# Editing a nanobody against a DUF6907 domain-containing protein

The target is a DUF6907 domain-containing protein from an unclassified Microbacterium.

Target sequence: MTLTNGRIDAPCPVWCTGDHDASKDRRLTHRSNPAAVAAVERRGRLEDGPSIAVTVDLIVGLEQSHSELWVWLGPEDDASRGMAISFESAQRLSRALAQTLESAQQS

Starting nanobody, numbered sequentially along the chain: QVQLQESGGGLVQAGGSLRLSCAASGSILSNYSPGWYRQAPGKQREFVAISRLRGTSIAGSVKGRFTISRDNAKNTVYLQMNSLEPEDTAVYYCNVQRYHLSYWGQGTQVTVSA

Predicted starting complex, target first:
Amino acid sequence: MTLTNGRIDAPCPVWCTGDHDASKDRRLTHRSNPAAVAAVERRGRLEDGPSIAVTVDLIVGLEQSHSELWVWLGPEDDASRGMAISFESAQRLSRALAQTLESAQQS
Amino acid sequence: QVQLQESGGGLVQAGGSLRLSCAASGSILSNYSPGWYRQAPGKQREFVAISRLRGTSIAGSVKGRFTISRDNAKNTVYLQMNSLEPEDTAVYYCNVQRYHLSYWGQGTQVTVSA
Repeated sequence: MTLTNGRIDAPCPVWCTGDHDASKDRRLTHRSNPAAVAAVERRGRLEDGPSIAVTVDLIVGLEQSHSELWVWLGPEDDASRGMAISFESAQRLSRALAQTLESAQQS
Repeated sequence: QVQLQESGGGLVQAGGSLRLSCAASGSILSNYSPGWYRQAPGKQREFVAISRLRGTSIAGSVKGRFTISRDNAKNTVYLQMNSLEPEDTAVYYCNVQRYHLSYWGQGTQVTVSA
């Protein structure tokens, strides 16, 4: 039974860091330690001549509330360019990325 | 709720040093990316430094003079400011970020006299 009016607390997944309840909603949101990926981001279109390349750190992490499991991905210091996608969508993205990179390596 | 409290500001002569501290409530700093921003009168708030998951980033205008560090056991982040110039005069704000979460302190005044 919940400790608050109708709220149900799920046990922490093994990947949860345990720093819940930083929000004002009544749900516990579990979050992982994100993986950080050092990246070089091109700003501008290739058709417009020399592009500007900047370094960014991209994060990939898990978020869960009740049974809703989501993957967060985006720049560490610019949440407005991030997104949360379903776990299944993240799996499809991972496969598409691998296939795309493999195509680029064909001789 | 995450609460942040800055300290260590004050008046200092040009060429001097100050160390700012930001204490976070709870034991959460190890999971957040803490940073420092500043705002001079009549100007927009500008980035100073951030302690990222993979290292630190420092604004170009203060690179070589300012250093960010953290002590996760004390749940505190620091900004060491050396070789201070009058242009560094501003209110300095502590910030912590995690995913879409972002929390700010109330600021501490740093004044650098010529």

All structures and binding effects here, however plausible, are computed rather than measured.

## Step 1

The starting binder has no reliable placement on the target, so its CDR2 residue Leu53 has no known partners. Does Leu53Tyr weaken or strengthen predicted binding?

Neither; it stays about level. The aromatic ring leaves the placement just as uncertain, and leucine is kept.

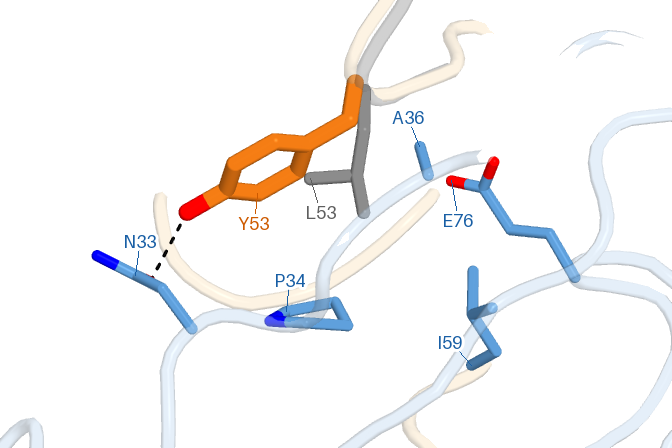
Leu53Tyr near target Pro34, Ala36, Ile59 and Glu76, with the old side chain gray, the new one orange and target residues blue. Only one of the repeated predictions is pictured each time, with dashes for its possible hydrogen bonds; a bond that most other predictions lack is treated as absent in the text.

## Step 2

The binder's CDR3 residues Tyr99, Leu101 and Tyr103 likewise lack established contacts. Should Tyr99Trp + Leu101Asn + Tyr103Trp be prioritized for making?

No; predicted binding falls, and the edits are dropped. With neither version convincingly placed, contacts cannot explain why.

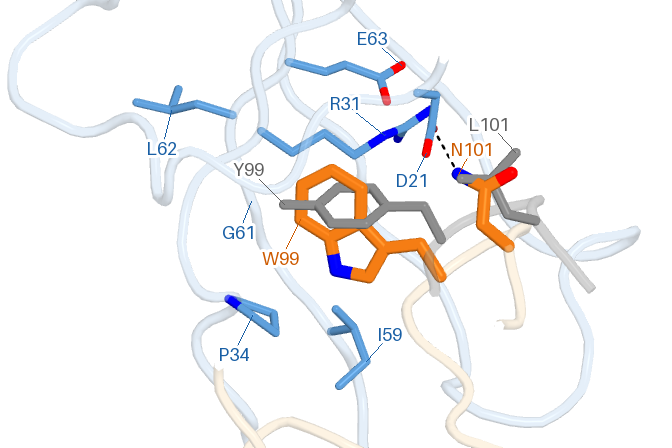
Tyr99Trp and Leu101Asn near target Arg31, Pro34, Ile59 and Glu63.

## Step 3

Binder Tyr99 still has no defined partners. True or false: Tyr99Pro alone is predicted to favor binding.

True, and by a wide margin. A credible complex appears, with Pro99 nestled against target Ile59, Trp72, Leu73, Gly74 and Gly82. Its compact, nonpolar ring probably fits this patch better than tyrosine and may also stiffen CDR3. This becomes the best design so far.

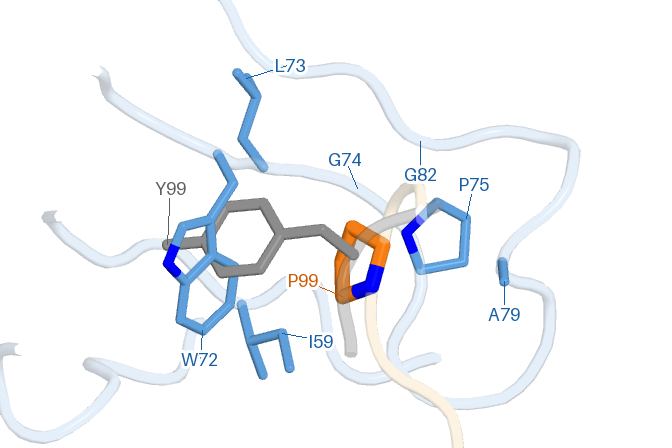
Tyr99Pro near target Ile59, Trp72 and Gly82, with the old binder overlaid on the new pose.

## Step 4

In CDR3, binder Gln97 rests on target Asp77 and hydrogen-bonds to the backbone of target Asp78 and Ala79. What happens to predicted affinity with Gln97Arg?

It falls sharply, the placement becomes unreliable, and glutamine stays. A positive charge looks attractive beside this acidic loop, but the longer arginine probably cannot reproduce the amide's backbone bonds.

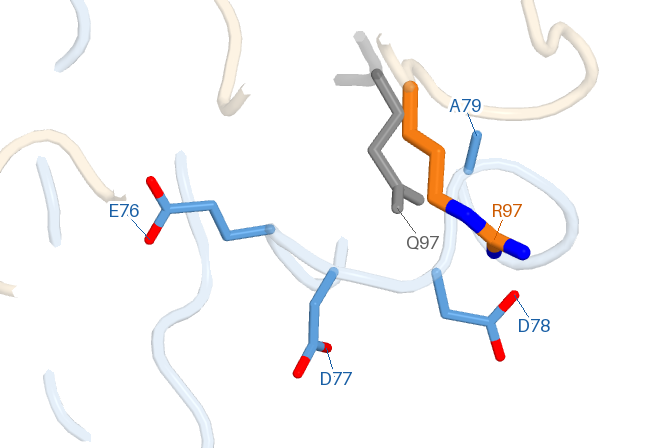
Gln97Arg, overlaid on the earlier pose, near target Asp77, Asp78 and Ala79.

## Step 5

In the binder's CDR1, Ile28 makes no lasting contact and Ser30 hydrogen-bonds to target Asp19. Binder Pro99 occupies the patch around target Trp72. Does Ile28Met + Ser30Thr + Pro99Asp weaken or strengthen modelled binding?

It weakens it greatly, leaving no dependable complex, and the set is discarded. Burying aspartate against nonpolar residues is a plausible cause, though the three edits are not separated.

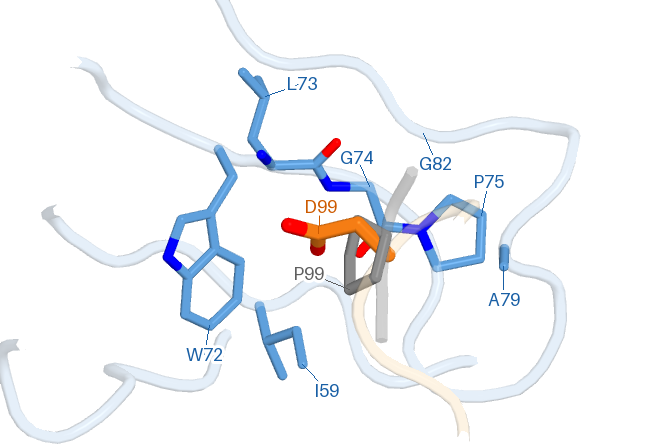
Pro99Asp, overlaid on the earlier pose, near target Ile59, Trp72 and Leu73.

## Step 6

Binder Arg54, in CDR2, lies against target Ala36 and hydrogen-bonds to its backbone. Does Arg54Val deserve priority?

No; predicted binding drops steeply, the pose becomes uncertain, and arginine stays. Valine gives up the hydrogen bond and may be too short to compensate by packing against the target's strand.

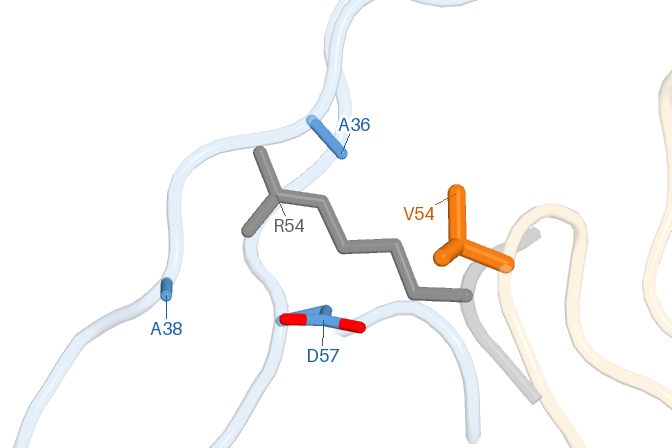
Arg54Val, overlaid on the earlier pose, near target Ala36, Ala38 and Asp57.

## Step 7

Binder Ser27 touches target Asp19, while binder Arg52 lies along target Glu76 and Asp77, forming a salt bridge with the latter. True or false: Ser27His + Arg52His is expected to favor binding.

False; it is predicted to disfavor binding strongly, with no clear placement, and is dropped. Histidine is mostly uncharged and probably cannot sustain the salt bridge, though added bulk at position 27 could also matter.

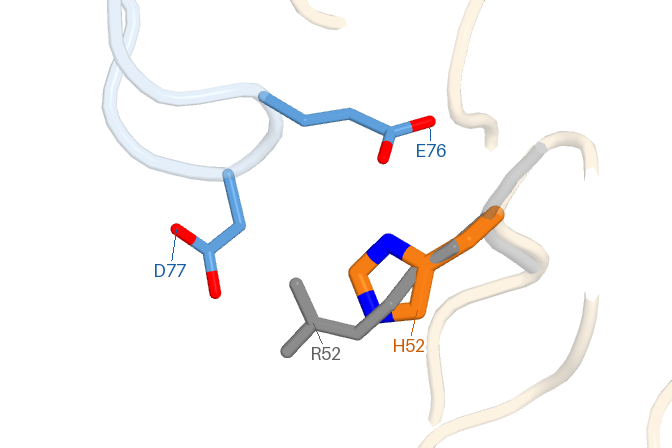
Arg52His, overlaid on the earlier pose, near target Glu76 and Asp77.

## Step 8

Binder Gly26 grazes target Asp21. Binder Ile50 and Gln97 both lean on target Asp77, and Gln97 also bonds to the neighboring backbone. What happens to computed affinity with Gly26His + Ile50Arg + Gln97Arg?

It plunges, no trustworthy pose remains, and the set is discarded. Gln97Arg does similar damage alone, so this says little about the other edits, except that they do not rescue it.

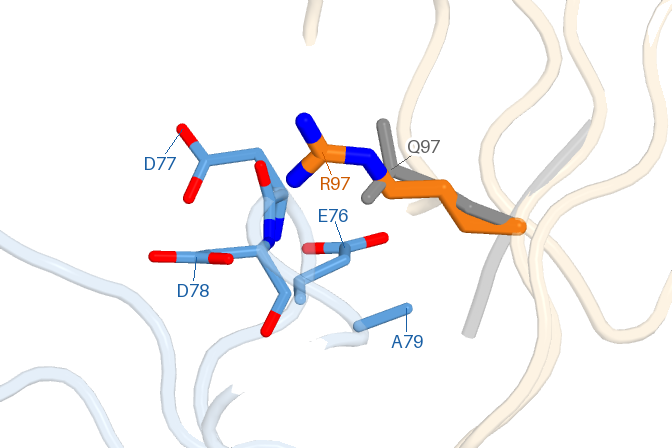
Gln97Arg, overlaid on the earlier pose, near target Glu76, Asp77, Asp78 and Ala79.

## Step 9

Binder Gln97 bonds to the backbone of target Asp78 and Ala79. Its neighbor Arg98 forms a salt bridge with target Glu63 and lies on target Trp72, close to the like charge of target Arg31. Does Gln97Asn + Arg98Val weaken or strengthen predicted binding?

It weakens it severely, the placement turns doubtful, and both original residues stay. Asparagine may fall short of the backbone, while valine removes the salt bridge along with any repulsion. Either loss could be responsible.

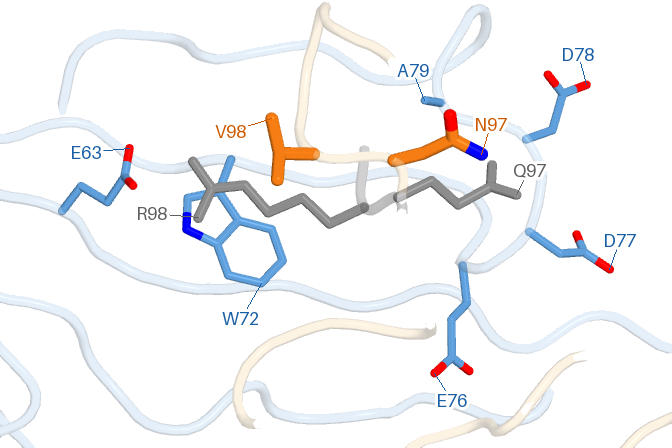
Gln97Asn and Arg98Val, overlaid on the earlier pose, near target Glu63, Trp72 and Asp77.

## Step 10

Binder Ser30 hydrogen-bonds to target Asp19. Binder Leu53 sits against target Pro34 and Glu76, bonding to the latter through its own backbone. Should Ser30Thr + Leu53Gln be prioritized?

No; predicted binding is far weaker, without a convincing complex, and the pair is dropped. Polar glutamine may suit the target's proline poorly, but threonine's extra methyl could also disturb CDR1.

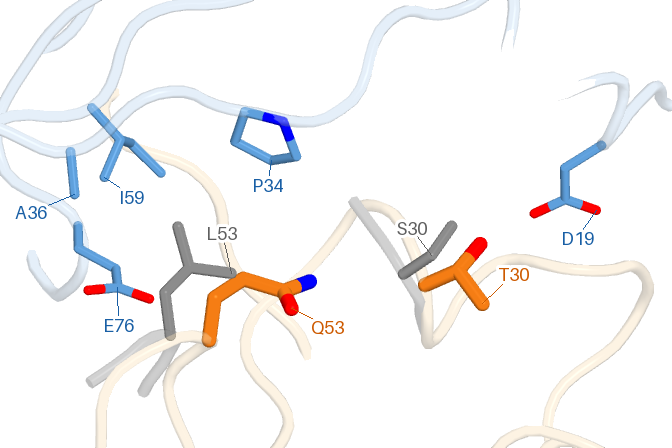
Ser30Thr and Leu53Gln, overlaid on the earlier pose, near target Asp19, Pro34 and Glu76.

## Step 11

Binder Ile28 has no stable partner, Leu53 contacts target Pro34 and Glu76, and Arg54 touches and bonds to target Ala36. True or false: Ile28Thr + Leu53Ile + Arg54Leu is predicted to favor binding.

True, and this becomes the best design so far. Binder Thr28 meets target Asp19, hydrogen-bonds to the backbone of target His20 and uses its own backbone to bond to target Asp21, as binder Ser27 now also does through a hydrogen bond. Binder Ile53 keeps leucine's contacts and adds target Ala36 and Ile59, while Leu54 covers target Ala36, Ala38 and Asp57.

These gains apparently outweigh losing binder Arg52's salt bridge to target Asp77 and binder Asn31's bond to the target's Ser32 backbone. Leucine may reach where valine could not, but no single edit can be credited.

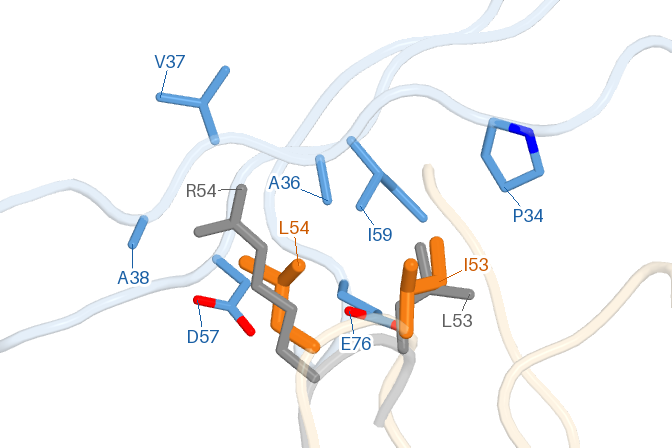
Leu53Ile and Arg54Leu near target Pro34, Ala36, Ala38 and Ile59.

## Step 12

Binder Pro99 sits against the patch around target Ile59 and Trp72, and binder Ser102 only brushes target Ala79. What happens to predicted affinity with Pro99Lys + Ser102Gln?

It falls heavily, the pose is no longer credible, and the pair is discarded. A long, charged lysine in proline's nonpolar site is the likelier cause, though it is not tested alone.

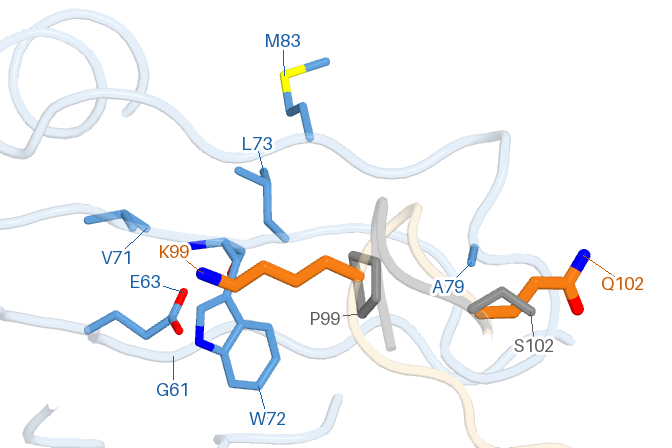
Pro99Lys and Ser102Gln, overlaid on the earlier pose, near target Glu63, Trp72 and Ala79.

## Step 13

Binder His100 makes a backbone-to-backbone hydrogen bond with target Ala79 and rests on target Met83 and Ala84. Does His100Asn weaken or strengthen modelled binding?

Neither; it holds about steady, so histidine stays. Asparagine loses the Ala84 contact but keeps the others, suggesting that the backbone bond matters more than the ring.

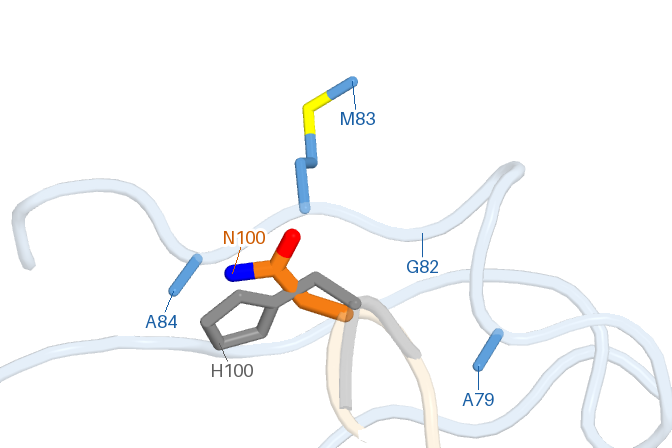
His100Asn near target Ala79, Met83 and Ala84.

## Step 14

Binder Ser27 hydrogen-bonds to target Asp21. Is Ser27Thr worth prioritizing?

Not particularly; predicted binding is essentially unchanged, and serine is kept. Threonine also has a hydroxyl and preserves the bond, while its methyl apparently adds little.

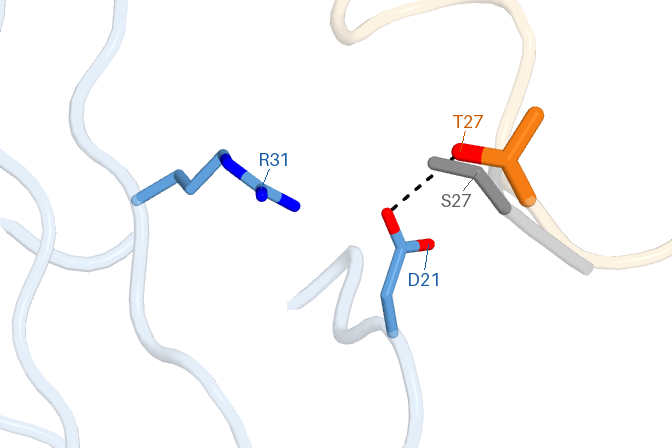
Ser27Thr near target Asp21 and Arg31.

## Step 15

Binder Arg52 now forms a salt bridge with target Asp57 and lies against target Glu76. True or false: Arg52Tyr is expected to favor binding.

False; predicted binding is much weaker, no reliable pose survives, and the edit is dropped. This isolated change suggests that a neutral aromatic ring cannot replace a flexible positive side chain among these acids.

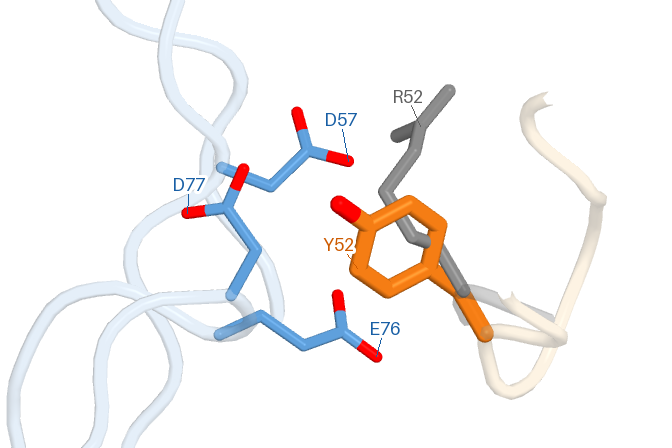
Arg52Tyr, overlaid on the earlier pose, near target Asp57, Glu76 and Asp77.

## Step 16

Binder Ser33, in CDR1, touches and hydrogen-bonds to target Glu76, while binder Arg52 pairs with target Asp57 and also touches Glu76. What happens to computed affinity with Ser33Thr + Arg52Lys?

It rises, making this the best design so far. Threonine and lysine preserve those interactions, although binder Ile53 loses touch with target Ile59. Keeping the hydroxyl and the charge probably makes the edits tolerable, but the contacts do not explain the gain.

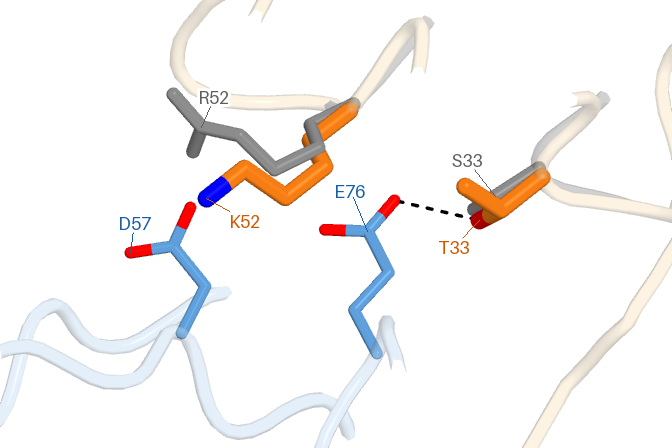
Ser33Thr and Arg52Lys near target Asp57 and Glu76.

## Step 17

Binder Gly26 skims target Asp21 and Ala22. Binder Thr28 rests on target Asp19 and bonds through its backbone to target Asp21. Does Gly26Ala + Thr28Ile weaken or strengthen predicted binding?

Neither; it barely moves, and the edits are not kept. Binder Ala26 just grazes target Asp21, Ile28 makes no lasting contact, and Ser27 loses its hydrogen bond. Binder Asn31 regains its bond to the target's Ser32 backbone, which may compensate. Thr28 therefore seems dispensable.

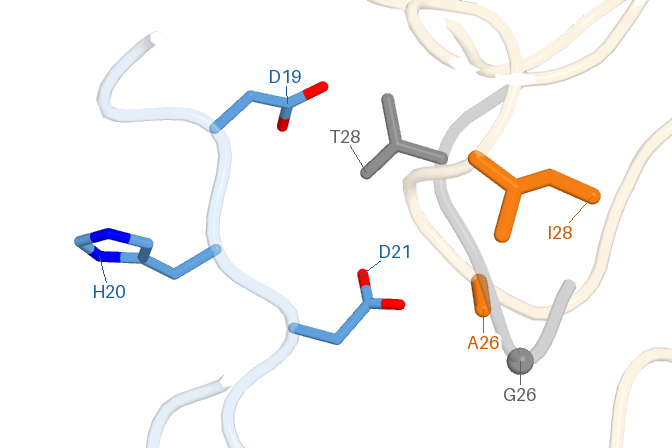
Gly26Ala and Thr28Ile near target Asp19, His20 and Asp21.

## Step 18

Binder Thr28 contacts target Asp19 and Asp21, Ser30 bonds to target Asp19, and Pro99 occupies the nonpolar patch. Should Thr28Ser + Ser30Asp + Pro99Val be prioritized?

No; predicted binding falls, and the set is dropped, though a pose persists. Binder Ser28 only brushes target Asp19, and Asp30 has no steady partner, perhaps repelled by that same acid. Binder Val99 retains only target Trp72. A small nonpolar residue may partly substitute for proline, but the loss cannot be assigned to one edit.

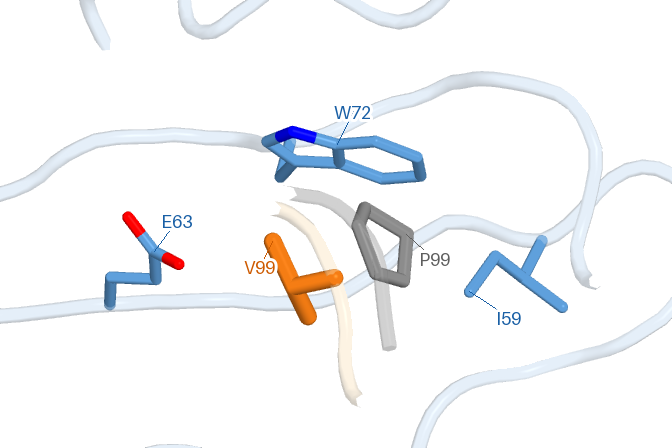
Pro99Val near target Ile59, Glu63 and Trp72, with the old binder overlaid on the new pose.

## Step 19

Binder Thr28 and Ser30 engage the target's Asp19 loop, and Pro99 lies against target Ile59 and Trp72. True or false: Thr28Ala + Ser30Tyr + Pro99Arg is predicted to favor binding.

False; it is expected to disfavor binding greatly, leaves the placement unresolved, and is discarded. Arginine probably suits proline's site poorly, and bulky tyrosine may disrupt the bond to target Asp19.

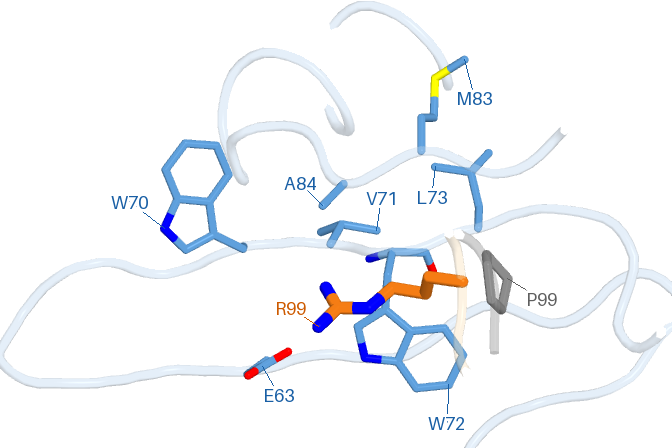
Pro99Arg, overlaid on the earlier pose, near target Glu63, Trp72 and Met83.

## The best design and what the target wants

The best design overall comes from step 16 and carries Ile28Thr + Ser33Thr + Arg52Lys + Leu53Ile + Arg54Leu + Tyr99Pro. It is predicted to bind far better than the start, with moderate confidence in its interface.

Final sequence: QVQLQESGGGLVQAGGSLRLSCAASGSTLSNYTPGWYRQAPGKQREFVAISKILGTSIAGSVKGRFTISRDNAKNTVYLQMNSLEPEDTAVYYCNVQRPHLSYWGQGTQVTVSA

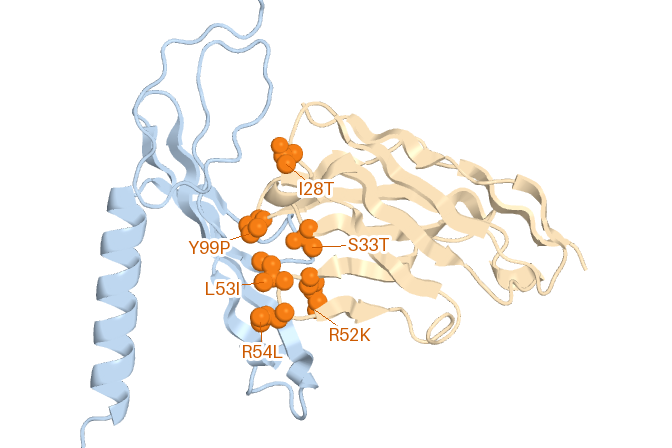
The final complex, with the target pale blue, the binder pale orange and side chains that differ from the start as orange spheres.

In the binder's CDR3, the predictions most clearly favor proline at 99, against target Ile59, Trp72, Leu73, Gly74 and Gly82. They support keeping Gln97 for its bond to the target's Ala79 backbone and Arg98 for target Glu63 and Trp72. Binder position 100 accepts histidine or asparagine, both bonding through the backbone.

In CDR2, they favor a flexible positive residue at 52 to pair with target Asp57, and medium-sized nonpolar residues at 53 and 54 over target Pro34, Ala36 and Ala38. Binder Ile50 stays against target Asp77. In CDR1, small polar residues at 27, 30, 31 and 33 supply hydrogen bonds to target Asp19, Asp21 and Glu76, while position 28 is more forgiving.

The predictions argue against arginine at binder position 97, tyrosine at 52, valine at 54 and, on evidence partly from combined edits, bulky or charged residues at 99. Although the target site is acidic, they favor positive charge only where it fits.